Designing a minibinder for a Porphyromonas LytTR-type domain

A tyrosine on one of the target's strands offers a binder both an aromatic ring to lean against and a hydroxyl to hydrogen-bond with. The target is an HTH LytTR-type domain-containing protein from Porphyromonas, and the binder is a 77-residue minibinder. All structures and outcomes here are model predictions, and experiments might show otherwise.

Target: MVVYKKSCHKEYMIVDFYDQICCLLGDSHRVYIIYNDFTVRSLPLSIEIAQEITRKFYFERINYYTIINTRYFQRVKSCRMLELKNGMKFKVSRRKWHLFKE

Starting binder: NELERKIKLLREALKDFFSKEEIEEIVKEVREEAKKRSVSEAFGKVMKKYAPKVKPVRLPLKGKTGEEILALIRAAQ

The predicted pose of the binder on its target:
């Protein structure tokens, strides 16, 4: 059993429930849930609602339409590009870039 | 207020996926959960229950950028 601080352990167990979701993309009034196996589900939510839903987990909004699961973070590349472990790539906004660079 | 505005948007979006009766049940569950927890937690809990009912599709997304991914998803709809 992996042991974290009490609050971290509880949050870690919740993220294990969502561990196959690698990112969420907003498109008009829809959010696309994208799984690590490249399966996509469409939900009728705004990206703002999706951000609220995922705020307590390891998800981070990195631009106006993209939320990534930071557990799938692989590396950053030039030109504010972020790559996930499954090879998908996203532009990171200037405001959020400092969270990932270095 | 924020809850009722978000419920209005939810109703409109669900028309293509659920019957009127199903939509009213979903909305009822959201309202009941919002009495017990934050709006975001209520929506998350209810939508997690109903997300599996939305048919999934697998797409060739490996190596794609966010813009390419949106284009592929839009084309598949």
């Amino acid at each position: 059993m992996v042991v974290y601080k009490k609050s971290c352990h509880k949050e870690y167990m919740i993220v294990d429930f969502y561990d196959q979701i690698c990112c969420l993309l907003g498109d008009s009034h829809r959010v696309y849930i994208i799984y690590n196996d490249f399966t996509v589900r469409s939900l009728p939510l705004s990206i703002e609602i999706a951000q609220e839903i995922t705020r307590k987990f390891y998800f981070e909004r990195i631009n106006y339409y993209t939320i990534i699961n930071t557990r799938y973070f692989q590396r950053v590349k030039s030109c504010r590009m972020l790559e996930l472990k499954n090879g998908m790539k996203f532009k990171v906004s200037r405001r959020k870039w400092h969270l990932f660079k270095e | 207020n924020e809850l009722e505005r978000k419920i209005k948007l939810l109703r409109e979006a669900l028309k293509d996926f659920f019957s009127k009766e199903e939509i009213e049940e979903i909305v009822k569950e959201v309202r009941e959960e919002a009495k017990k927890r934050s709006v975001s937690e209520a929506f998350g809990k209810v939508m997690k229950k109903y997300a599996p009912k939305v048919k999934p599709v697998r797409l060739p997304l490996k190596g794609k950028t966010g813009e390419e991914i949106l284009a592929l998803i839009r084309a598949a709809q």

That tyrosine is target Y32, which meets the binder's fourth helix. The binder's strand pairs with target F38 and V40, while its first and third helices lie around target P44. Each step makes substitutions in the template, the best design so far.

Step 1. Q: We change K to P at position 55, a loop site grazing target V40, and I to M at position 73, which rests against target Y32 and V40. What happens to the modelled bound state? A: It is greatly destabilised, and the template stays. No reliable pose emerges. Proline may constrain the backbone just before the binder's strand, but methionine could equally be responsible.

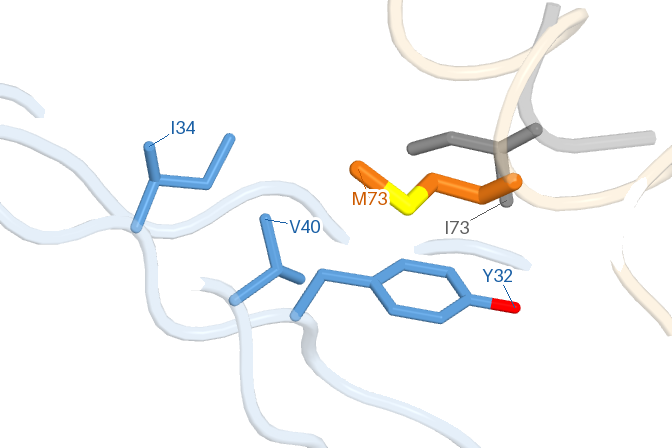
I to M at position 73 beside target Y32, I34 and V40, with the old side chain gray, the new one orange and target residues blue. These views use one predicted model apiece and draw its polar contacts as dashes; some don't hold up in repeat predictions, and the text doesn't count them.

Step 2. Q: Take A to F at position 13, A to L at position 51 and I to Y at position 73. Binder A13 skims target P44, A51 touches target L43 and bonds through its backbone to target R41, and I73 meets target Y32 and V40. Where is this variant predicted to land? A: Far below the template, which we keep. It cannot be placed with confidence. Every side chain grows, so crowding is plausible.

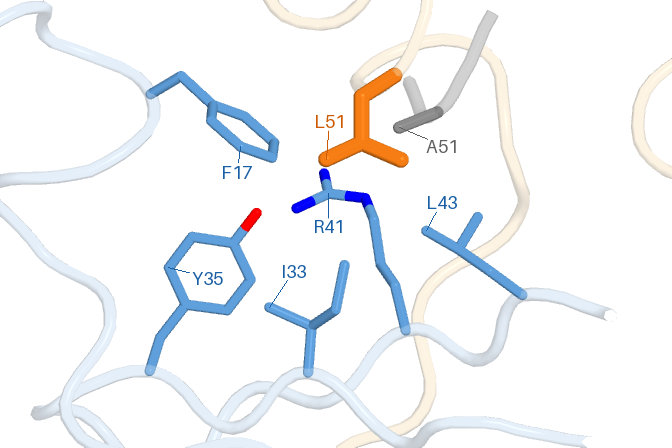
A to L at position 51 near target F17, Y35, R41 and L43.

Step 3. Q: Consider M to I at position 47 and L to K at positions 59 and 61. Binder M47 contacts target L45, L59 pairs with the backbone of target F38, and L61 nestles against target I34, F38 and M88. Is affinity predicted to rise or fall? A: It falls sharply, with no dependable pose, and the template stands. Burying lysine's charge among nonpolar groups is a likely cost.

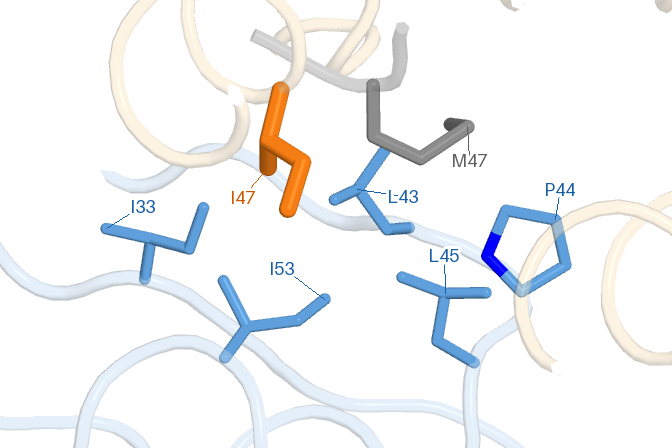
M to I at position 47 near target L43, P44, L45 and I53.

Step 4. Q: Now come A to N at position 13, which skims target P44, and K to A at position 48, which leans on target F17. What is the computed effect on binding? A: Favourable, and this becomes the template. Binder N13 hydrogen-bonds to the backbone of target H29 and touches both that residue and target P44, while A48 has no lasting contact. Binder Q77 also gains a bond to target R30. The amide's reach to exposed backbone may help, though neither substitution is tested alone.

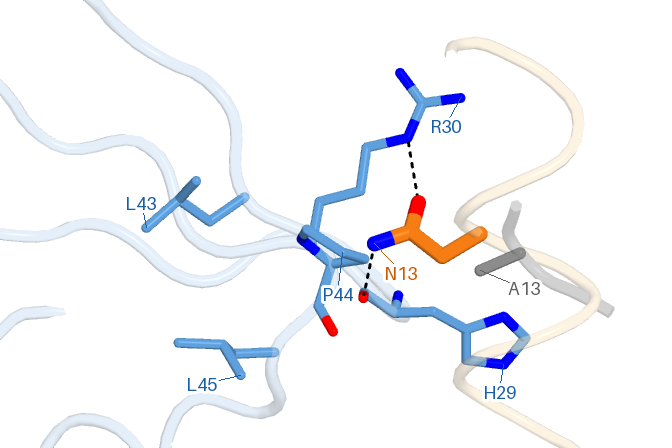
A to N at position 13 near target H29, R30 and P44.

Step 5. Q: Try L to Y at position 10, P to D at position 52 and R to K at position 58. Binder L10 and P52 brush target P44 and R41 respectively, and R58 bonds to the backbone of target D37. Would you expect this to help engagement? A: No, predicted engagement is about the same, and the template remains. Binder Y10 reaches target I49 and D52 forms a salt bridge with target R41, but K58 loses the hydrogen bond. Gains and losses may cancel.

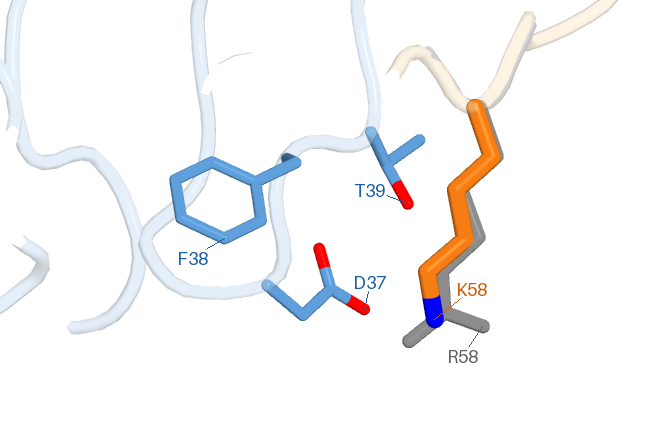
R to K at position 58 beside target D37, F38 and T39.

Step 6. Q: We make A to K at position 48, E to Q at position 67, I to L at position 69 and I to T at position 73. Binder A48 lacks a regular partner and E67 grazes target Y65; I69 meets target L25, M88 and F90, and I73 target Y32 and V40. How does the modelled bound state respond? A: It is destabilised, so we keep the template. Binder L69 and T73 retain the same partners, K48 reaches target E11 and M13, and Q67 makes no stable contact. Elsewhere, binder L14 and M47 leave target P44, and G63 loses its backbone bond to target G87. Altered shapes in the fourth helix may shift the fit.

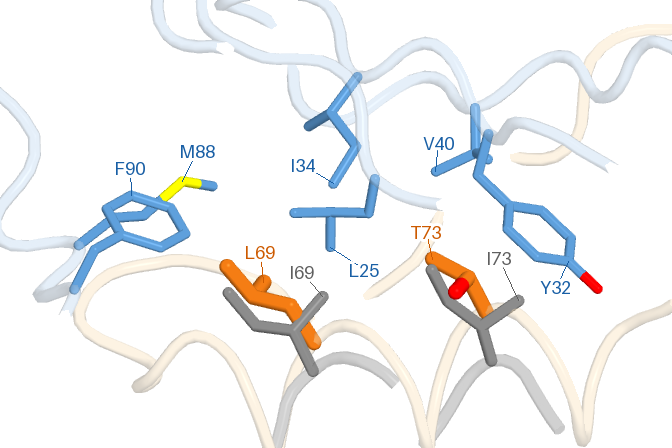
I to L at position 69 and I to T at position 73 among target L25, Y32, V40, M88 and F90.

Step 7. Q: Next are L to M at position 14, P to S at position 52 and R to K at position 74. Binder L14 touches target P44, P52 skims target R41, and R74 forms a salt bridge with target D27. Where do predictions put this variant? A: On par with the template, which stays. Binder M14 and K74 lose those contacts, and S52 remains marginal. New packing, including binder M47 against target I53, may compensate.

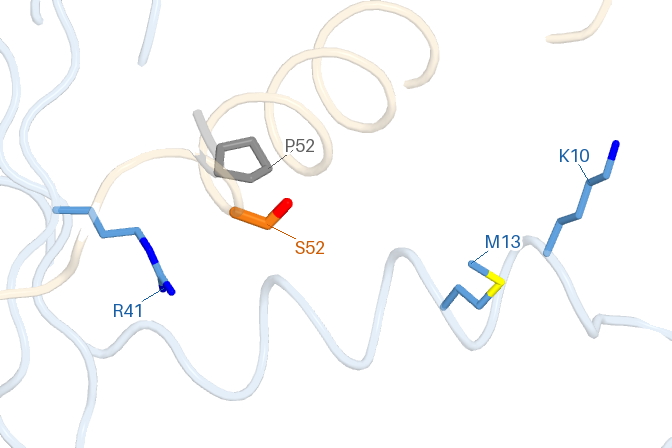
P to S at position 52 near target K10, M13 and R41.

Step 8. Q: Take K to L at position 6, E to Q at position 12 and R to K at position 58. Binder K6 lies against target I49, E12 has no settled partner, and R58 bonds to the backbone of target D37. Is predicted affinity gained or lost? A: Neither, and the template holds. Binder L6 meets target E52, Q12 stays free, and K58 again gives up the hydrogen bond, which therefore looks dispensable.

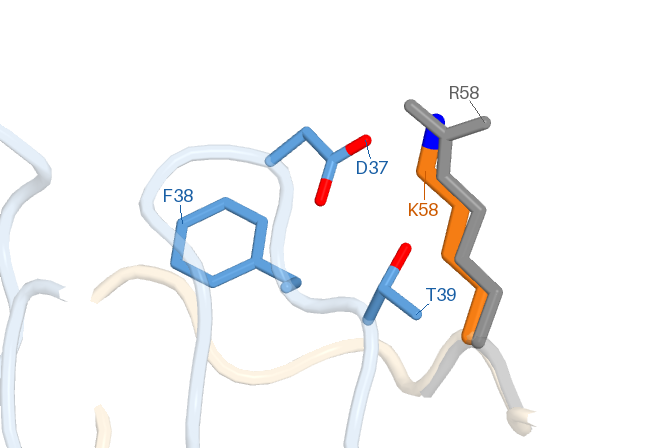
R to K at position 58 alongside target D37, F38 and T39.

Step 9. Q: Consider K to V at position 45, which has no consistent target contact, and K to E at position 62, which lies against target F38. How would you characterise the computed effect on binding? A: Neutral, so nothing is carried forward. Binder V45 stays unengaged and E62 still meets target F38. That contact probably uses the side chain's carbon stem, whatever charge sits at its tip.

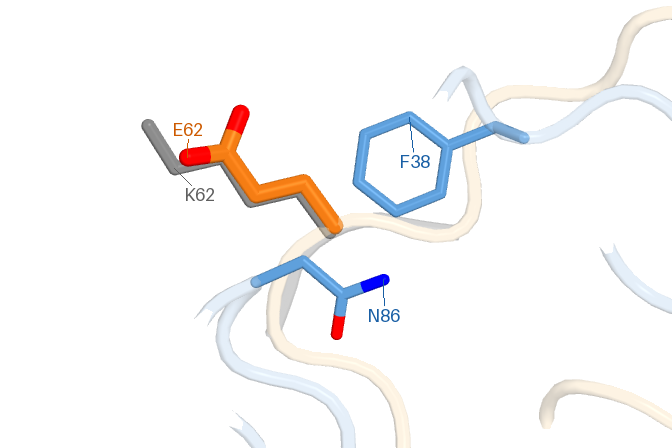
K to E at position 62 near target F38 and N86.

Step 10. Q: We change K to Y at position 6, K to V at position 49, I to F at position 69 and L to A at position 70. Binder K6 touches target I49, while K49 is unengaged; I69 meets target L25, M88 and F90, and L70 target L25, D27, Y32 and Y65. Should this help engagement? A: No, it is predicted to hinder it severely, and the template stays. No trustworthy pose appears. A ring may overfill one hydrophobic site while alanine leaves its neighbour hollow.

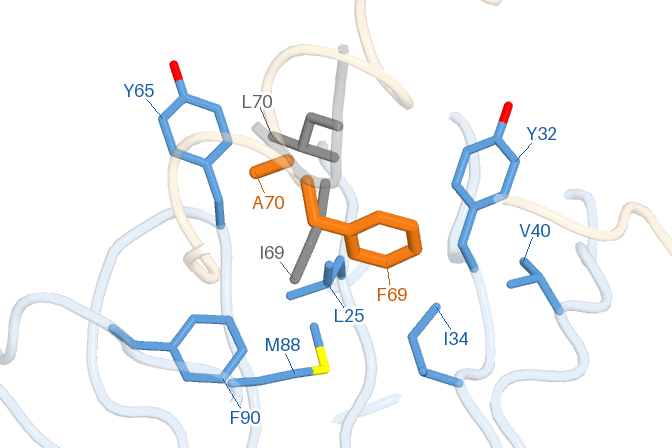
I to F at position 69 and L to A at position 70 among target L25, Y32, Y65, M88 and F90.

Step 11. Q: Try L to W at position 59 and G to K at position 66, whose backbones bond to those of target F38 and K89 respectively. What becomes of the modelled bound state? A: It is strongly destabilised, with no credible pose, and we keep the template. Backbone bonds need a close approach, which either larger side chain could obstruct.

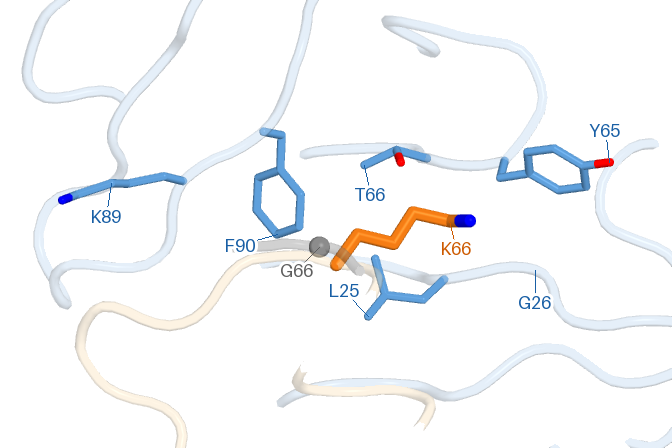
G to K at position 66 near target L25, Y65, K89 and F90.

Step 12. Q: Now take D to L at position 16, which forms a salt bridge with target R30, and F to I at position 43, which touches target I49. Where is this variant expected to land? A: Level with the template, which remains. Binder L16 rests against target H29, and I43 against target I53. The new packing may roughly repay the lost contacts.

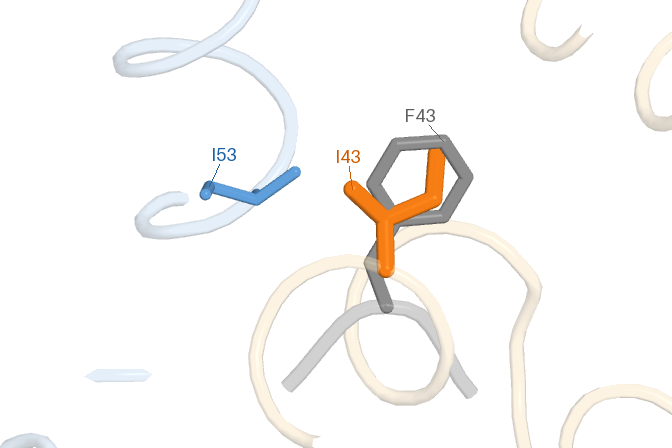
F to I at position 43 beside target I53, with the old binder laid onto the new pose.

Step 13. Q: Consider F to E at position 17, F to Y at position 18 and P to L at position 52. Binder F17 touches target S42, F18 has no lasting contact, and P52 grazes target R41. Does predicted affinity rise or fall? A: It rises greatly, giving a new template. Binder E17 forms a salt bridge with target R30, both E17 and Y18 lie against target P44, and L52 reaches target F17. Binder N13 now bonds to target S46. Pairing charges while covering nonpolar surface probably helps, but the credit cannot be divided.

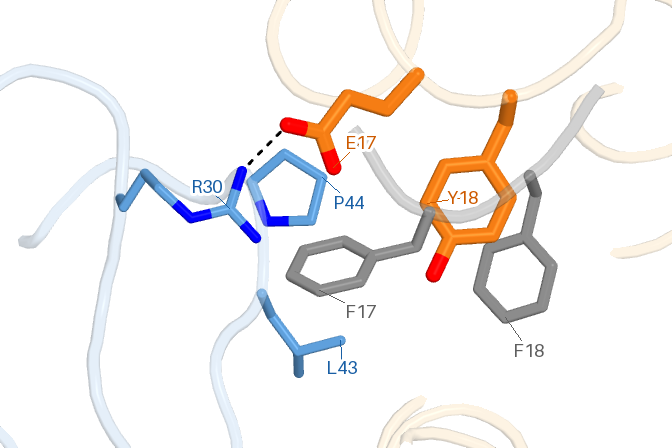
F to E at position 17 and F to Y at position 18 near target R30, L43 and P44, with the old binder laid onto the new pose.

Step 14. Q: We make A to E at position 51 and L to Y at position 52. Both old residues touch target F17, and binder A51 also bonds through its backbone to target R41. What is the computed effect on binding? A: Very unfavourable, and the template stands. Binder E51 gains a salt bridge with target R41 and a hydrogen bond to target Y35, while Y52 meets target Y12. Yet both leave target F17, and binder S40, G44 and K45 lose contacts. The added bulk may displace the third helix.

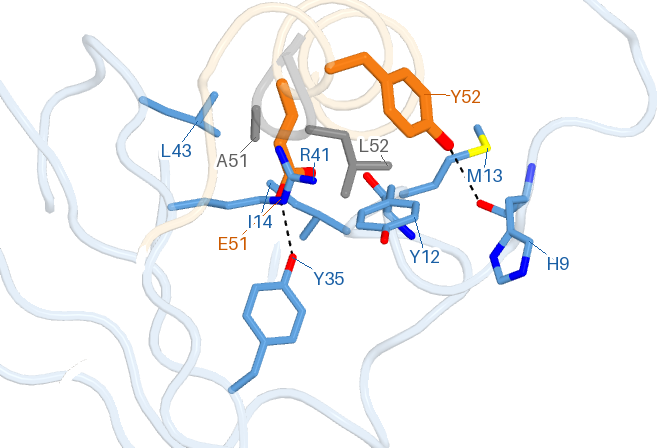
A to E at position 51 and L to Y at position 52 near target Y12, Y35, R41 and L43.

Step 15. Q: Take L to R at position 9, D to G at position 16 and V to T at position 54. Binder L9 lies against target I49, D16 is now unengaged, and V54 touches target R41 and bonds to it through the backbone. Would you expect this to help? A: No, predicted engagement suffers, and the template stays. Binder R9 only skims target I49, G16 stays free, and T54 keeps the bond but not the packing. Lost hydrophobic contact at position 9 or glycine's flexibility could be the cost.

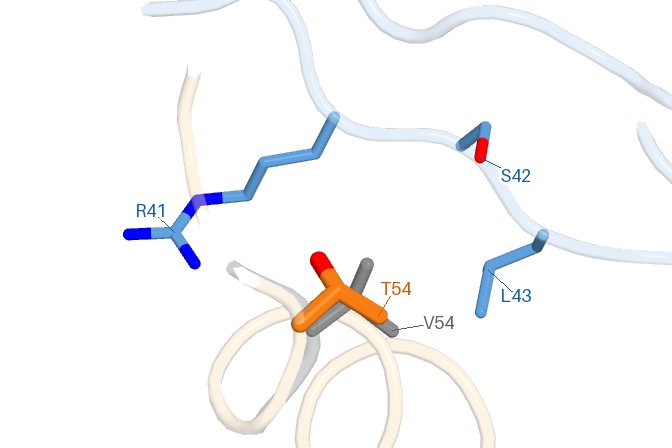
V to T at position 54 beside target R41, S42 and L43.

Step 16. Q: Consider F to V at position 43, M to L at position 47, V to T at position 54 and I to A at position 73. Binder F43 grazes target I53, M47 rests against it, V54 touches and bonds to target R41, and I73 meets target Y32 and V40. How does the modelled bound state change? A: It is stabilised, and all these substitutions are kept. Binder V43 settles against target I53, L47 meets target L43, T54 retains the backbone bond, and A73 still touches target Y32. Binder R5 gains a salt bridge with target E52. Smaller side chains may let the helices seat better; T54, seen with both outcomes, earns no separate credit.

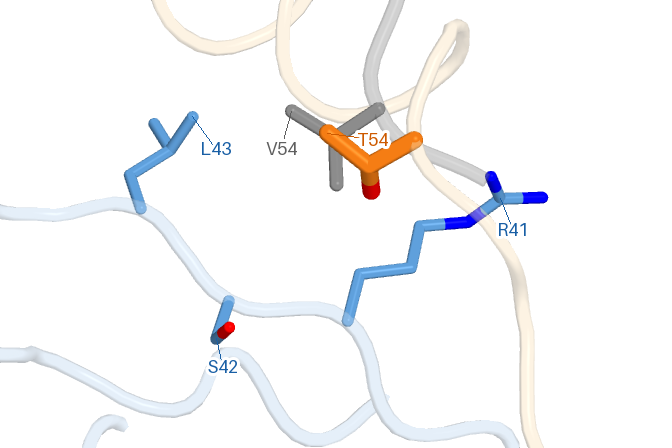
V to T at position 54 next to target R41, S42 and L43.

The best design overall comes from step 16 and also carries the substitutions of steps 4 and 13. It is predicted to bind far better than the start, with a confidently modelled interface.

Final binder: NELERKIKLLRENLKDEYSKEEIEEIVKEVREEAKKRSVSEAVGKVLAKYALKTKPVRLPLKGKTGEEILALARAAQ

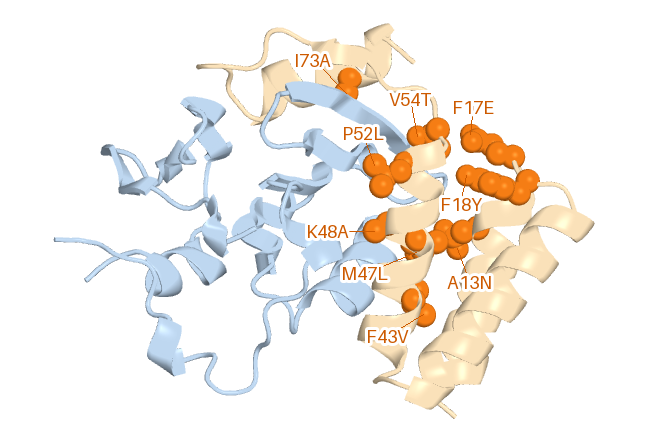
The whole final complex, with the target pale blue, the binder pale orange and side chains that differ from the start as orange spheres.

What does this target want? The predictions favour a backbone scaffold in which binder V57 and L59 pair with target V40 and F38, and binder K64 and G66 with target K89. Around it they favour aliphatic side chains at binder positions 59, 61, 69 and 70, covering target V40, F38, M88, F90, L25 and Y32. Alanine appears sufficient at binder position 73.

Across the rest of the site, they favour an amide at binder position 13 for exposed target backbone, an acid at 17 for target R30, and tyrosine at 18 against target P44. Modest nonpolar side chains suit binder positions 9, 43, 47, 48 and 52, with alanine at 51. Binder positions 58 and 62 appear more tolerant.

The predictions argue against charge at binder positions 59 and 61, and against added bulk at 51, 59, 66, 69 and 73, although each warning comes from combined substitutions. A new salt bridge does not by itself ensure better predicted binding, especially when nearby packing is lost.